Biochemist: The target is an archaeal class IV adenylate cyclase.

Target sequence: MQLGSESQDGDRMVEIEAKLRGHPNLRRVIERLGGKSLGVVDQEDIYLFHPRIEMKDCALRVRIECSNNCKSVKLCYKGPRLTIGMVKQREEIEVHVDDLDKLLSIFRNLGFEVVATVKKKREIFSLGKVEIHLDDVEELGMFLEIEGNSRSEIEKVISELGLSEKEVERRTYLEMLLGG

Starting binder: RRARRAFRRALDEDGREINRLMLELAFIYAILTSSGLSEGERERYEARFAILWAQFRVAARRRNRRIYRR

The two are predicted to dock like this:
């Protein structure tokens, strides 16, 4: 399956990824497979909800990301999930924002409320055509996300990591925090 | 040890409440946007919706305060 996505602000993108429960030794396994660390970021994901907007399986998120004394703020829309095998596919629209306080004030004045915040430390790896995220999520623990252009490529990497459908986590981090 | 367990329990309770309230709000909103409601029915559902929304805001803000206070 071919994705027509480009990594640009304001463009429509289709995300294909798998999420799996992780364990401490995965970092070494990723490196042994040839994964190259692109760095570590701290992410604070603020999820927004408005009771009179039908969100269904969509999400509205403000992401604060910090690395190497750099800080960025992004507003992200995620469309409904489509699950195919071990991966899920979602529309993703993302835009950089210069002023977090003003952004949150805009949503507050429109009647939005913060549902919850997901905080994590993410190490990002490049491995062939996929991007691997090794996440240490506050309150939830270790997880792995694999993003790529095709289901088969992602599932191949899952197998090479010594993982299988048994480790697949279909819930979002937000769902895990709120389901508790 | 007791404090840590109580903290986790409070977070879990707030999370479950938030999730329940989101589902109820979505259900009531679907009713409010449907056709066929009488004026009295609409008023009743709007009142319940407002109560649930207030409860949601309390639960969400309380959970956020617990996290950021640690």
């Amino acid at each position: 399956m071919q994705l027509g996505s480009e990594s640009q602000d304001g463009d429509r993108m289709v995300e294909i990824e798998a999420k799996l429960r992780g364990h401490p030794n995965l970092r070494r396994v990723i490196e042994r497979l040839g994964g190259k660390s692109l760095g570590v970021v701290d992410q604070e994901d603020i999820y927004l909800f408005h009771p009179r907007i039908e969100m269904k399986d969509c999400a509205l998120r403000v992401r604060i990301e910090c690395s190497n004394n750099c800080k960025s703020v992004k507003l992200c829309y995620k469309g409904p999930r489509l699950t195919i095998g071990m991966v899920k596919q979602r529309e993703e629209i993302e835009v950089h924002v210069d002023d977090l306080d003003k952004l949150l004030s805009i949503f507050r004045n429109l009647g939005f409320e913060v549902v919850a915040t997901v905080k994590k430390k993410r190490e990002i790896f490049s491995l062939g055509k996929v991007e691997i995220h090794l996440d240490d999520v506050e309150e939830l623990g270790m997880f792995l996300e694999i993003e790529g252009n095709s289901r088969s490529e992602i599932e191949k990497v899952i197998s090479e990591l010594g993982l299988s459908e048994k480790e697949v986590e279909r819930r979002t981090y937000l769902e895990m925090l709120l389901g508790g | 040890r007791r404090a840590r367990r109580a903290f986790r329990r409070a977070l879990d309770e707030d999370g479950r409440e938030i999730n329940r309230l989101m589902l109820e709000l979505a259900f009531i909103y679907a009713i409010l946007t449907s056709s066929g409601l009488s004026e009295g029915e609409r008023e009743r559902y709007e009142a319940r919706f407002a109560i649930l929304w207030a409860q949601f805001r309390v639960a969400a803000r309380r959970r956020n305060r617990r996290i950021y206070r640690r």

Structural biologist: All the structures and binding effects we discuss are computed, not measured.

Biochemist: The first step is R63F, in the binder's second helix, where the arginine only grazes target A116 and L177. What happens?

Structural biologist: Predicted binding is much weaker, and the variant has no reliable placement on the target. A ring seems a reasonable match for those nonpolar residues, so the contacts don't explain it. The starting design remains the parent, our best so far.

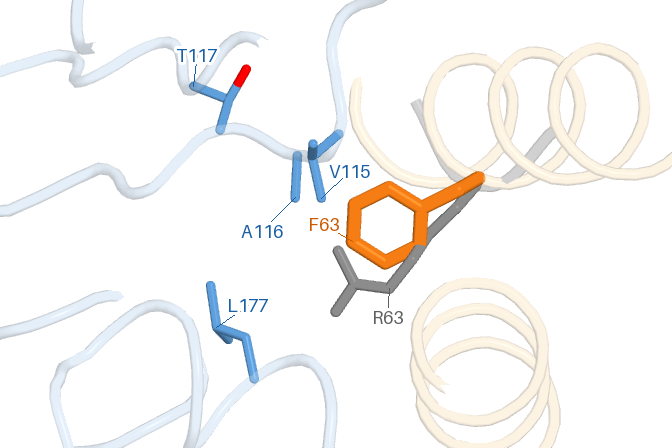
R63F near target A116 and L177, overlaid on the parent's pose, with the old side chain gray, the new one orange and target residues blue. Throughout, dashed lines are the polar contacts of just the one model drawn; the text goes by what most predictions agree on, which may be fewer bonds.

Biochemist: Next is R16I/F49L/R63Y. Besides R63, that replaces R16 in the first helix, which brushes target L178 and G179, and binder F49, which rests on target P51 and R52.

Structural biologist: The calculation strongly disfavors it and finds no convincing pose. Leucine may cover that patch less well than a ring, but the three effects can't be separated.

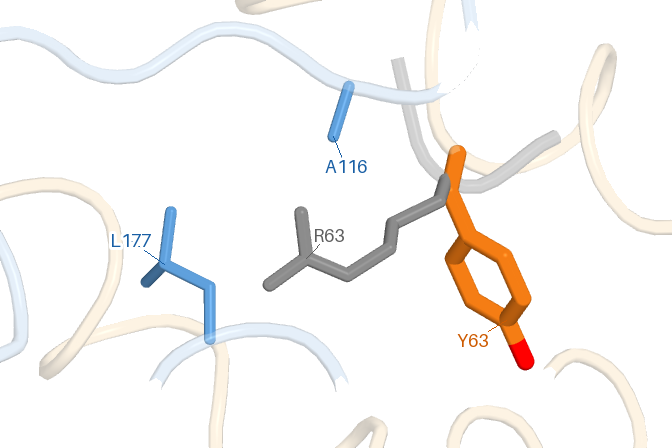
R63Y near target A116 and L177, overlaid on the parent's pose.

Biochemist: What about E46K? That glutamate, in the second helix, forms a salt bridge with target R52.

Structural biologist: It is expected to hurt badly, and the binding mode becomes uncertain. Lysine removes the arginine's negative partner and probably adds repulsion.

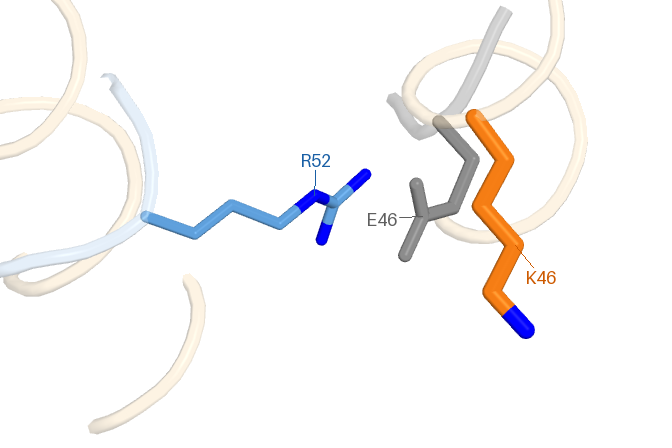
E46K near target R52, overlaid on the parent's pose.

Biochemist: Then R16L/I18F/F56V. Binder R16 has only its light contacts, I18 leans on target L178, and F56 lies against target F49, E113 and V115.

Structural biologist: This is computed to be very unfavorable, with no dependable pose. Valine could leave a gap where the broad ring sat, though either of the other substitutions may contribute.

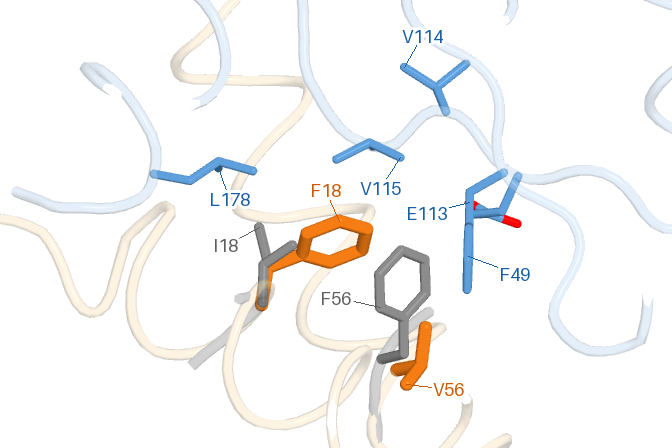
F56V and I18F near target F49, V115 and L178, overlaid on the parent's pose.

Biochemist: And N19L/Y29S/R63F? In the first helix, N19 skims target L178, while Y29 lies on target R52 and hydrogen-bonds to its backbone. R63 again grazes target A116 and L177.

Structural biologist: Predicted binding is stronger, and this becomes the parent. Binder L19 packs against target L178, F63 covers target A116, L177 and L178, and S29 hydrogen-bonds to the backbone of target P51. Elsewhere, binder R8 pairs with target E139, and N64 bonds to the backbone of target V115 and T117. Binder R61 stops packing on target E113, and Y68 loses a hydrogen bond to target E44.

L19 and F63 plausibly bury the target's leucines together. Since R63F alone was strongly disfavored, the gain appears to need at least one of its companions.

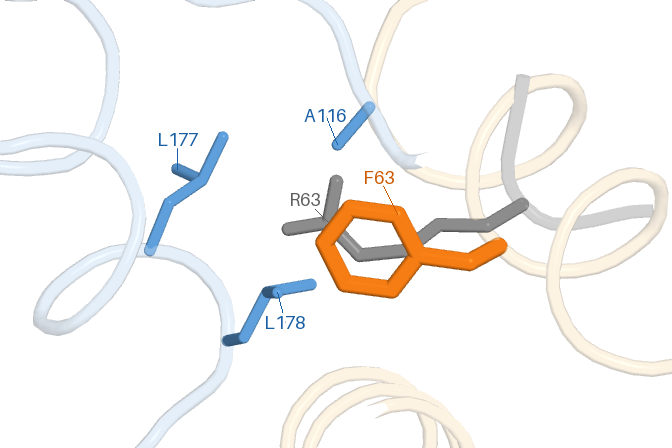
R63F with target A116, L177 and L178.

Biochemist: Now T33K, at a first-helix position with no lasting target contact. How does it fare?

Structural biologist: The calculation disfavors it, so the parent stays. K33 hydrogen-bonds to the backbone of target R52, binder R4 pairs with target E139, and Y68 returns to target E44. But binder S29 loses its bond to target P51, and I67 leaves target E139 and L177. The binder seems to shift, giving up more than it gains.

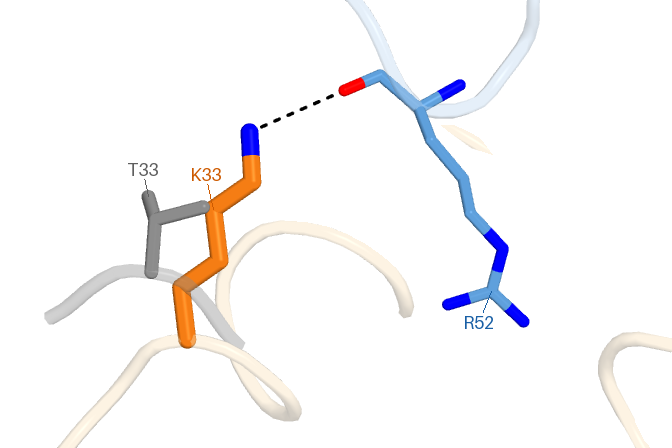
T33K with target R52.

Biochemist: What of R16K/L25K/F56S? Binder R16 now has a backbone-to-backbone hydrogen bond with target L178, L25 sits on target P51, and F56 still covers target F49, E113 and V115.

Structural biologist: Predicted binding is far weaker, and no clear pose emerges. Lysine and serine put polar groups where nonpolar side chains met the target's ring and proline, a likely cost, though neither is tested alone.

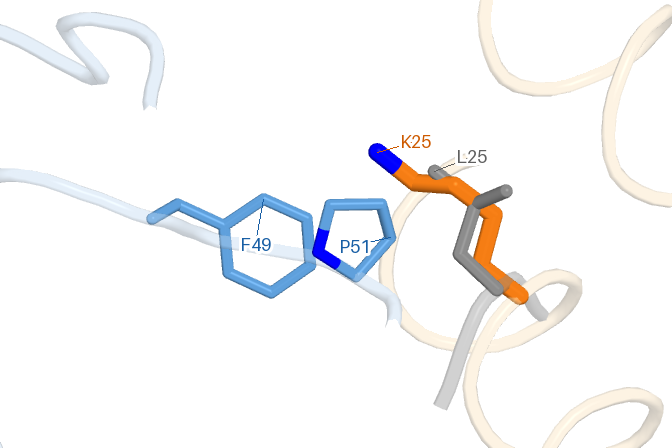
L25K near target F49 and P51, overlaid on the parent's pose.

Biochemist: R16M/E46Y/F56M involves the same R16 and F56 contacts, plus binder E46's salt bridge to target R52. What is the result?

Structural biologist: It is strongly disfavored by the calculation, with no trustworthy placement. Tyrosine can't supply the negative charge, and flexible methionine may be a poor substitute for a flat ring.

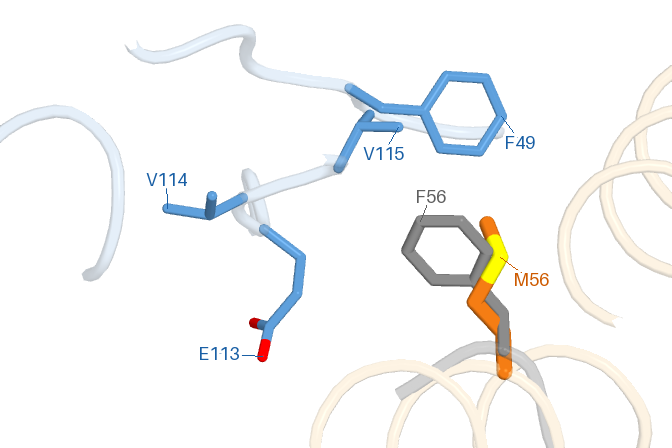
F56M near target F49, E113 and V115, overlaid on the parent's pose.

Biochemist: And A26L? This first-helix alanine makes no persistent contact with the target.

Structural biologist: It is expected to hurt a great deal, and the pose is unresolved. No lost contact accounts for that. Perhaps leucine is too bulky this close to the target's F49 and P51.

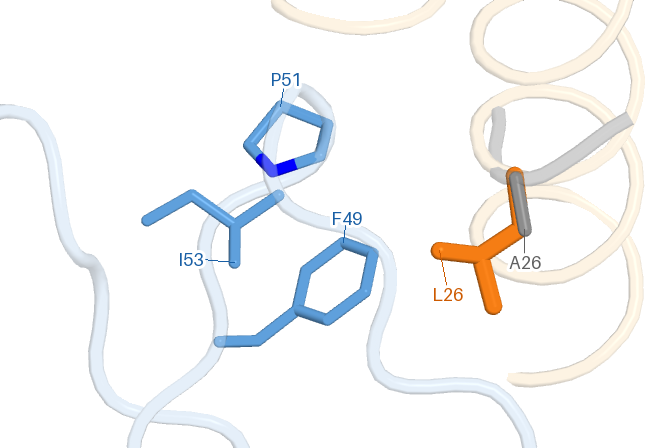
A26L near target F49, P51 and I53, overlaid on the parent's pose.

Biochemist: How about I67M? The isoleucine, at the end of the second helix, nestles against target E139 and L177.

Structural biologist: That is computed to be unfavorable. Methionine keeps both neighbors, but the distant bond from binder S29 to target P51 disappears. Branched isoleucine may hold the helix in position better, although the local contacts show no clear cause.

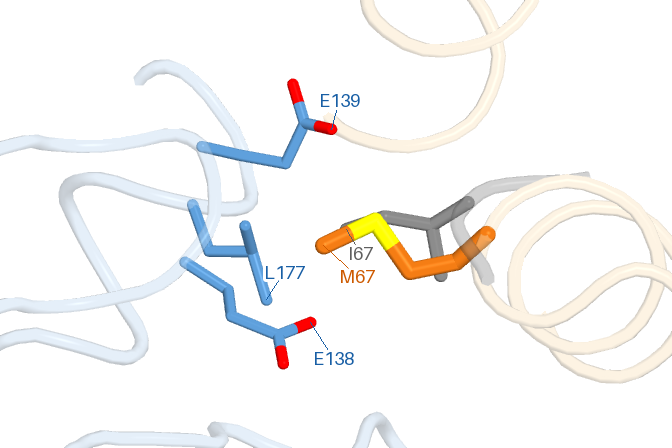
I67M with target E138, E139 and L177.

Biochemist: Next comes R61L, replacing a second-helix arginine that forms a salt bridge with target E113.

Structural biologist: Predicted binding is much weaker, without a credible pose. Leucine offers a carboxylate neither charge nor hydrogen bonds, which suggests that this pairing helps locate the helix.

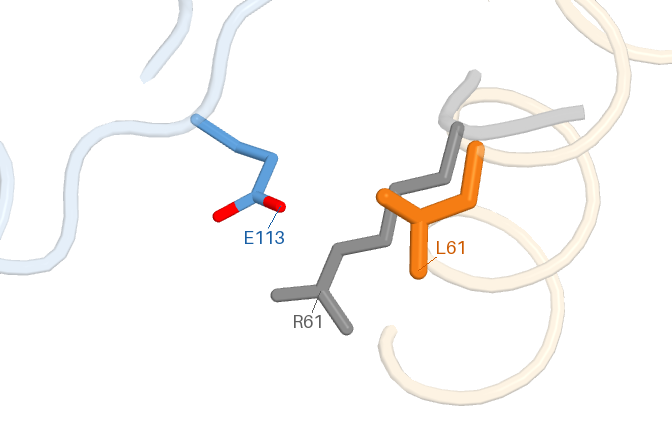
R61L near target E113, overlaid on the parent's pose.

Biochemist: What about S29A/F49L/R57K? Binder S29 bonds to the backbone of target P51, binder F49 rests on target P51 and R52, and R57 lies along target E113.

Structural biologist: The calculation disfavors it heavily and can't place it with confidence. The serine's hydroxyl, the aromatic ring and the arginine's flat end group all go at once, and any of them could matter.

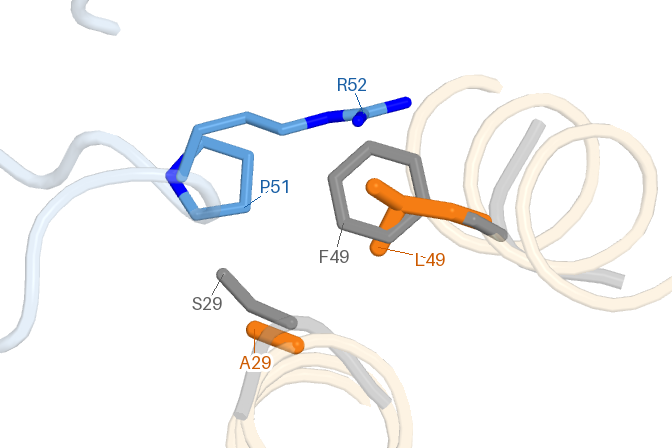
S29A and F49L near target P51 and R52, overlaid on the parent's pose.

Biochemist: Then F49Y/N64G/Y68A. Besides binder F49's contacts, N64 touches target A116 and bonds to the backbone of target V115 and T117. Y68, in the binder's tail, bonds to the backbone of target T117 and K119 and packs against both, along with E138.

Structural biologist: This is computed to be highly unfavorable, leaving the pose in doubt. Glycine and alanine strip away side chains that grip the target's strand, and glycine may also loosen the helix. The effect of F49Y itself is unknown.

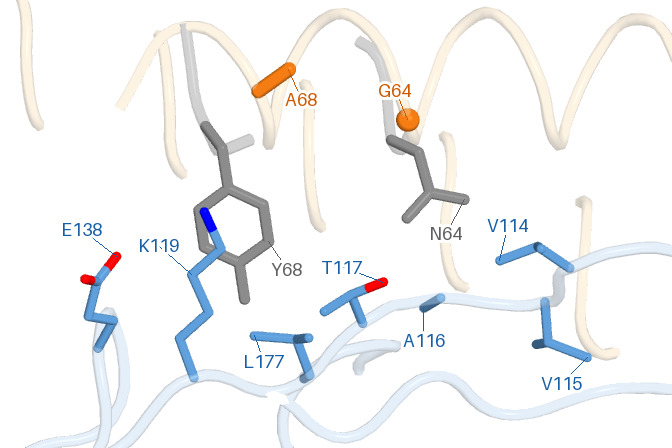
Y68A and N64G near target V115, T117, K119 and E138, overlaid on the parent's pose.

Biochemist: What does E46L do, at the position that pairs with target R52?

Structural biologist: It is expected to hurt severely, again with no settled pose. Leucine is neutral, so repulsion can't be the whole story behind E46K. Lysine, tyrosine and leucine all lack the negative charge, making the lost salt bridge the simplest explanation.

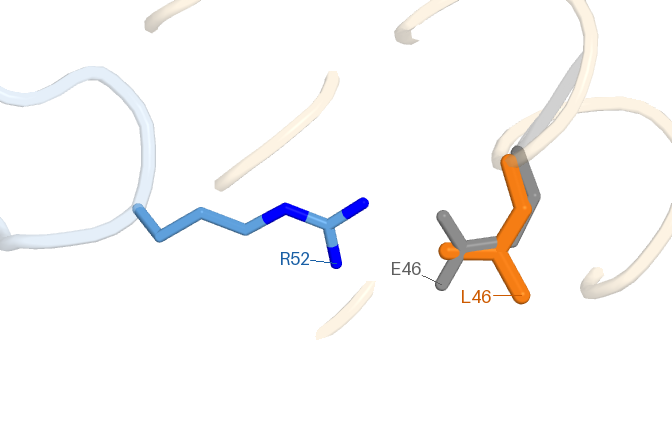
E46L near target R52, overlaid on the parent's pose.

Biochemist: And F7R? That phenylalanine, early in the first helix, makes only glancing contact with target E139.

Structural biologist: The calculation favors it, and it is carried into the parent. R7 forms a salt bridge with target E139, while binder Y68 trades its packing on target T117 for E139. A long, positive side chain probably suits this acidic loop better than a nonpolar ring.

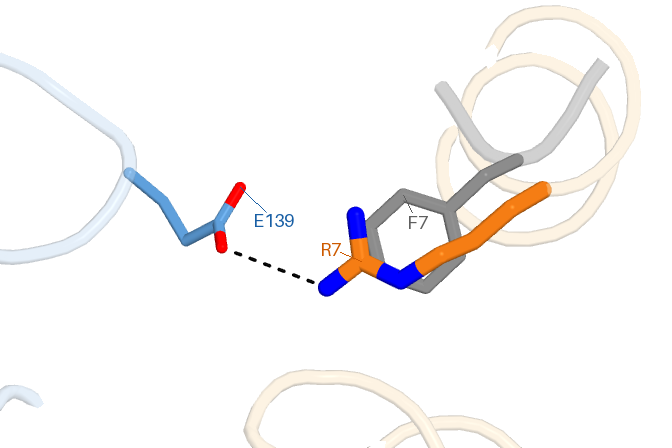
F7R with target E139.

Biochemist: Now L23D/E24Q/T33K. All three are in the first helix, and none holds a steady contact with the target.

Structural biologist: Predicted binding is stronger, giving a new parent. K33 hydrogen-bonds to the backbone of target R52, D23 and Q24 still make no lasting target contact, and binder Y68 comes off target E139. T33K made that same bond earlier and was disfavored, so the bond alone doesn't explain the gain. The other two substitutions may act indirectly, or the presence of binder R7 may matter.

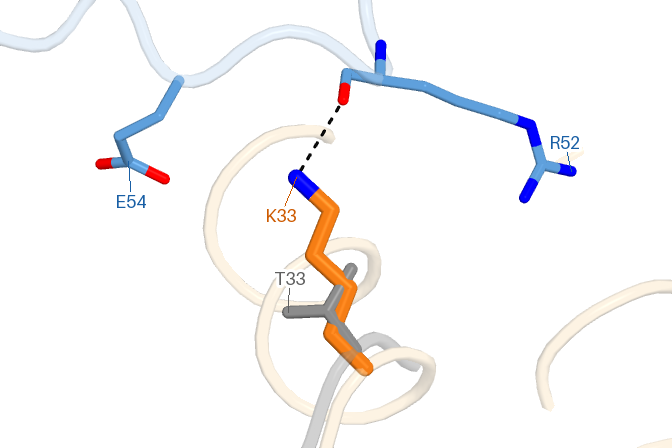
T33K with target R52 and E54.

Biochemist: What about F49V/F63E/I67T? Binder F49 covers target P51 and R52, F63 covers target A116, L177 and L178, and I67 meets target E139 and L177.

Structural biologist: It is strongly disfavored by the calculation, with no reliable pose. Glutamate would put a charge against the target's leucines, while valine and threonine reduce nonpolar coverage. Each is a plausible cost.

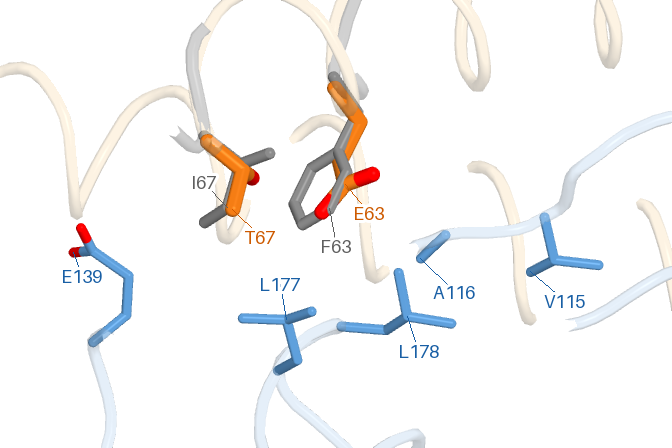
F63E and I67T with target A116, E139, L177 and L178.

Biochemist: And S29Y/F49A/I67N? Binder S29 now only brushes target P51 and R52, while binder F49 and I67 have the contacts just described.

Structural biologist: Predicted binding is far weaker. Y29 does pack against target P51 and R52, but A49 makes no steady contact, and N67 merely skims target T117, E139 and L177. Binder Y68 also loses its bond to target K119 and its packing on E138. Restoring the tyrosine apparently can't offset the other losses.

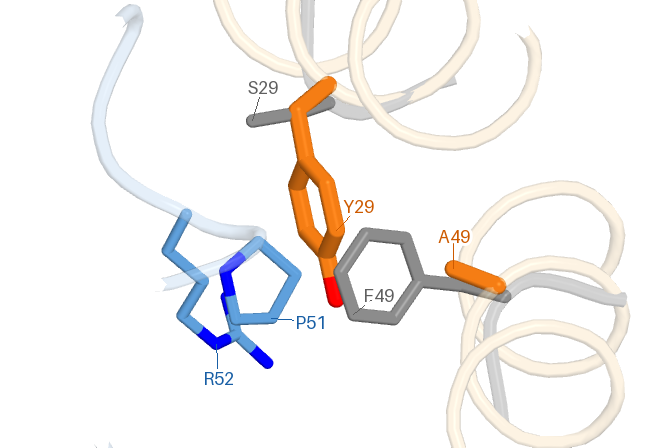
S29Y and F49A with target P51 and R52.

Biochemist: Which design comes out best overall?

Structural biologist: The one carrying F7R/N19L/L23D/E24Q/Y29S/T33K/R63F. Its predicted binding is much stronger than the starting design's, and its interface is modelled with confidence.

Final binder: RRARRARRRALDEDGREILRLMDQLAFISAILKSSGLSEGERERYEARFAILWAQFRVAARRFNRRIYRR

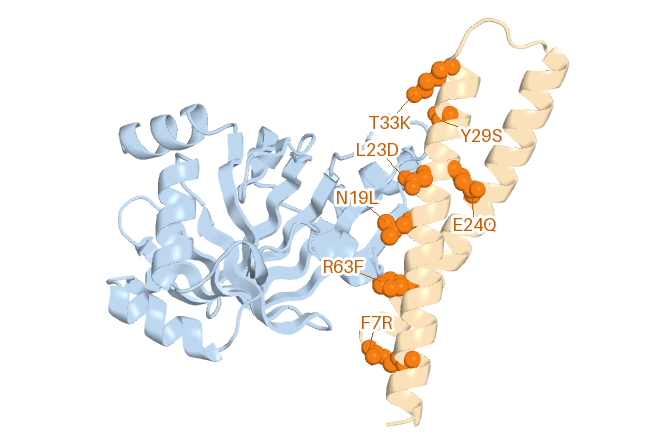
The final complex, with the target pale blue, the binder pale orange and side chains that differ from the start as orange spheres.

Biochemist: So what does this target want from a binder?

Structural biologist: The predictions favor nonpolar cover over two patches. Binder M22, L25, F49, W53 and F56 spread across the surface around target F49, P51 and V115, while binder I18, L19, F63 and I67 gather around target L177 and L178. Most of that evidence comes from combined substitutions and modelled contacts, so individual contributions are uncertain.

The clearest single-position evidence concerns charge: an acid at binder 46 for target R52, and arginines at binder 61 for target E113 and at binder 7 for target E139. Binder R57 also pairs with target E113, while N64 and Y68 supply hydrogen bonds to the backbone of the target's strand.

The predictions argue against breaking the salt bridges at binder 46 and 61, shrinking the aromatic side chains at 49 and 56, putting polar groups on the nonpolar patches, enlarging A26 or replacing I67. F63 and K33 are favored only in combination with other substitutions, so a new contact is best judged along with the rest of the interface.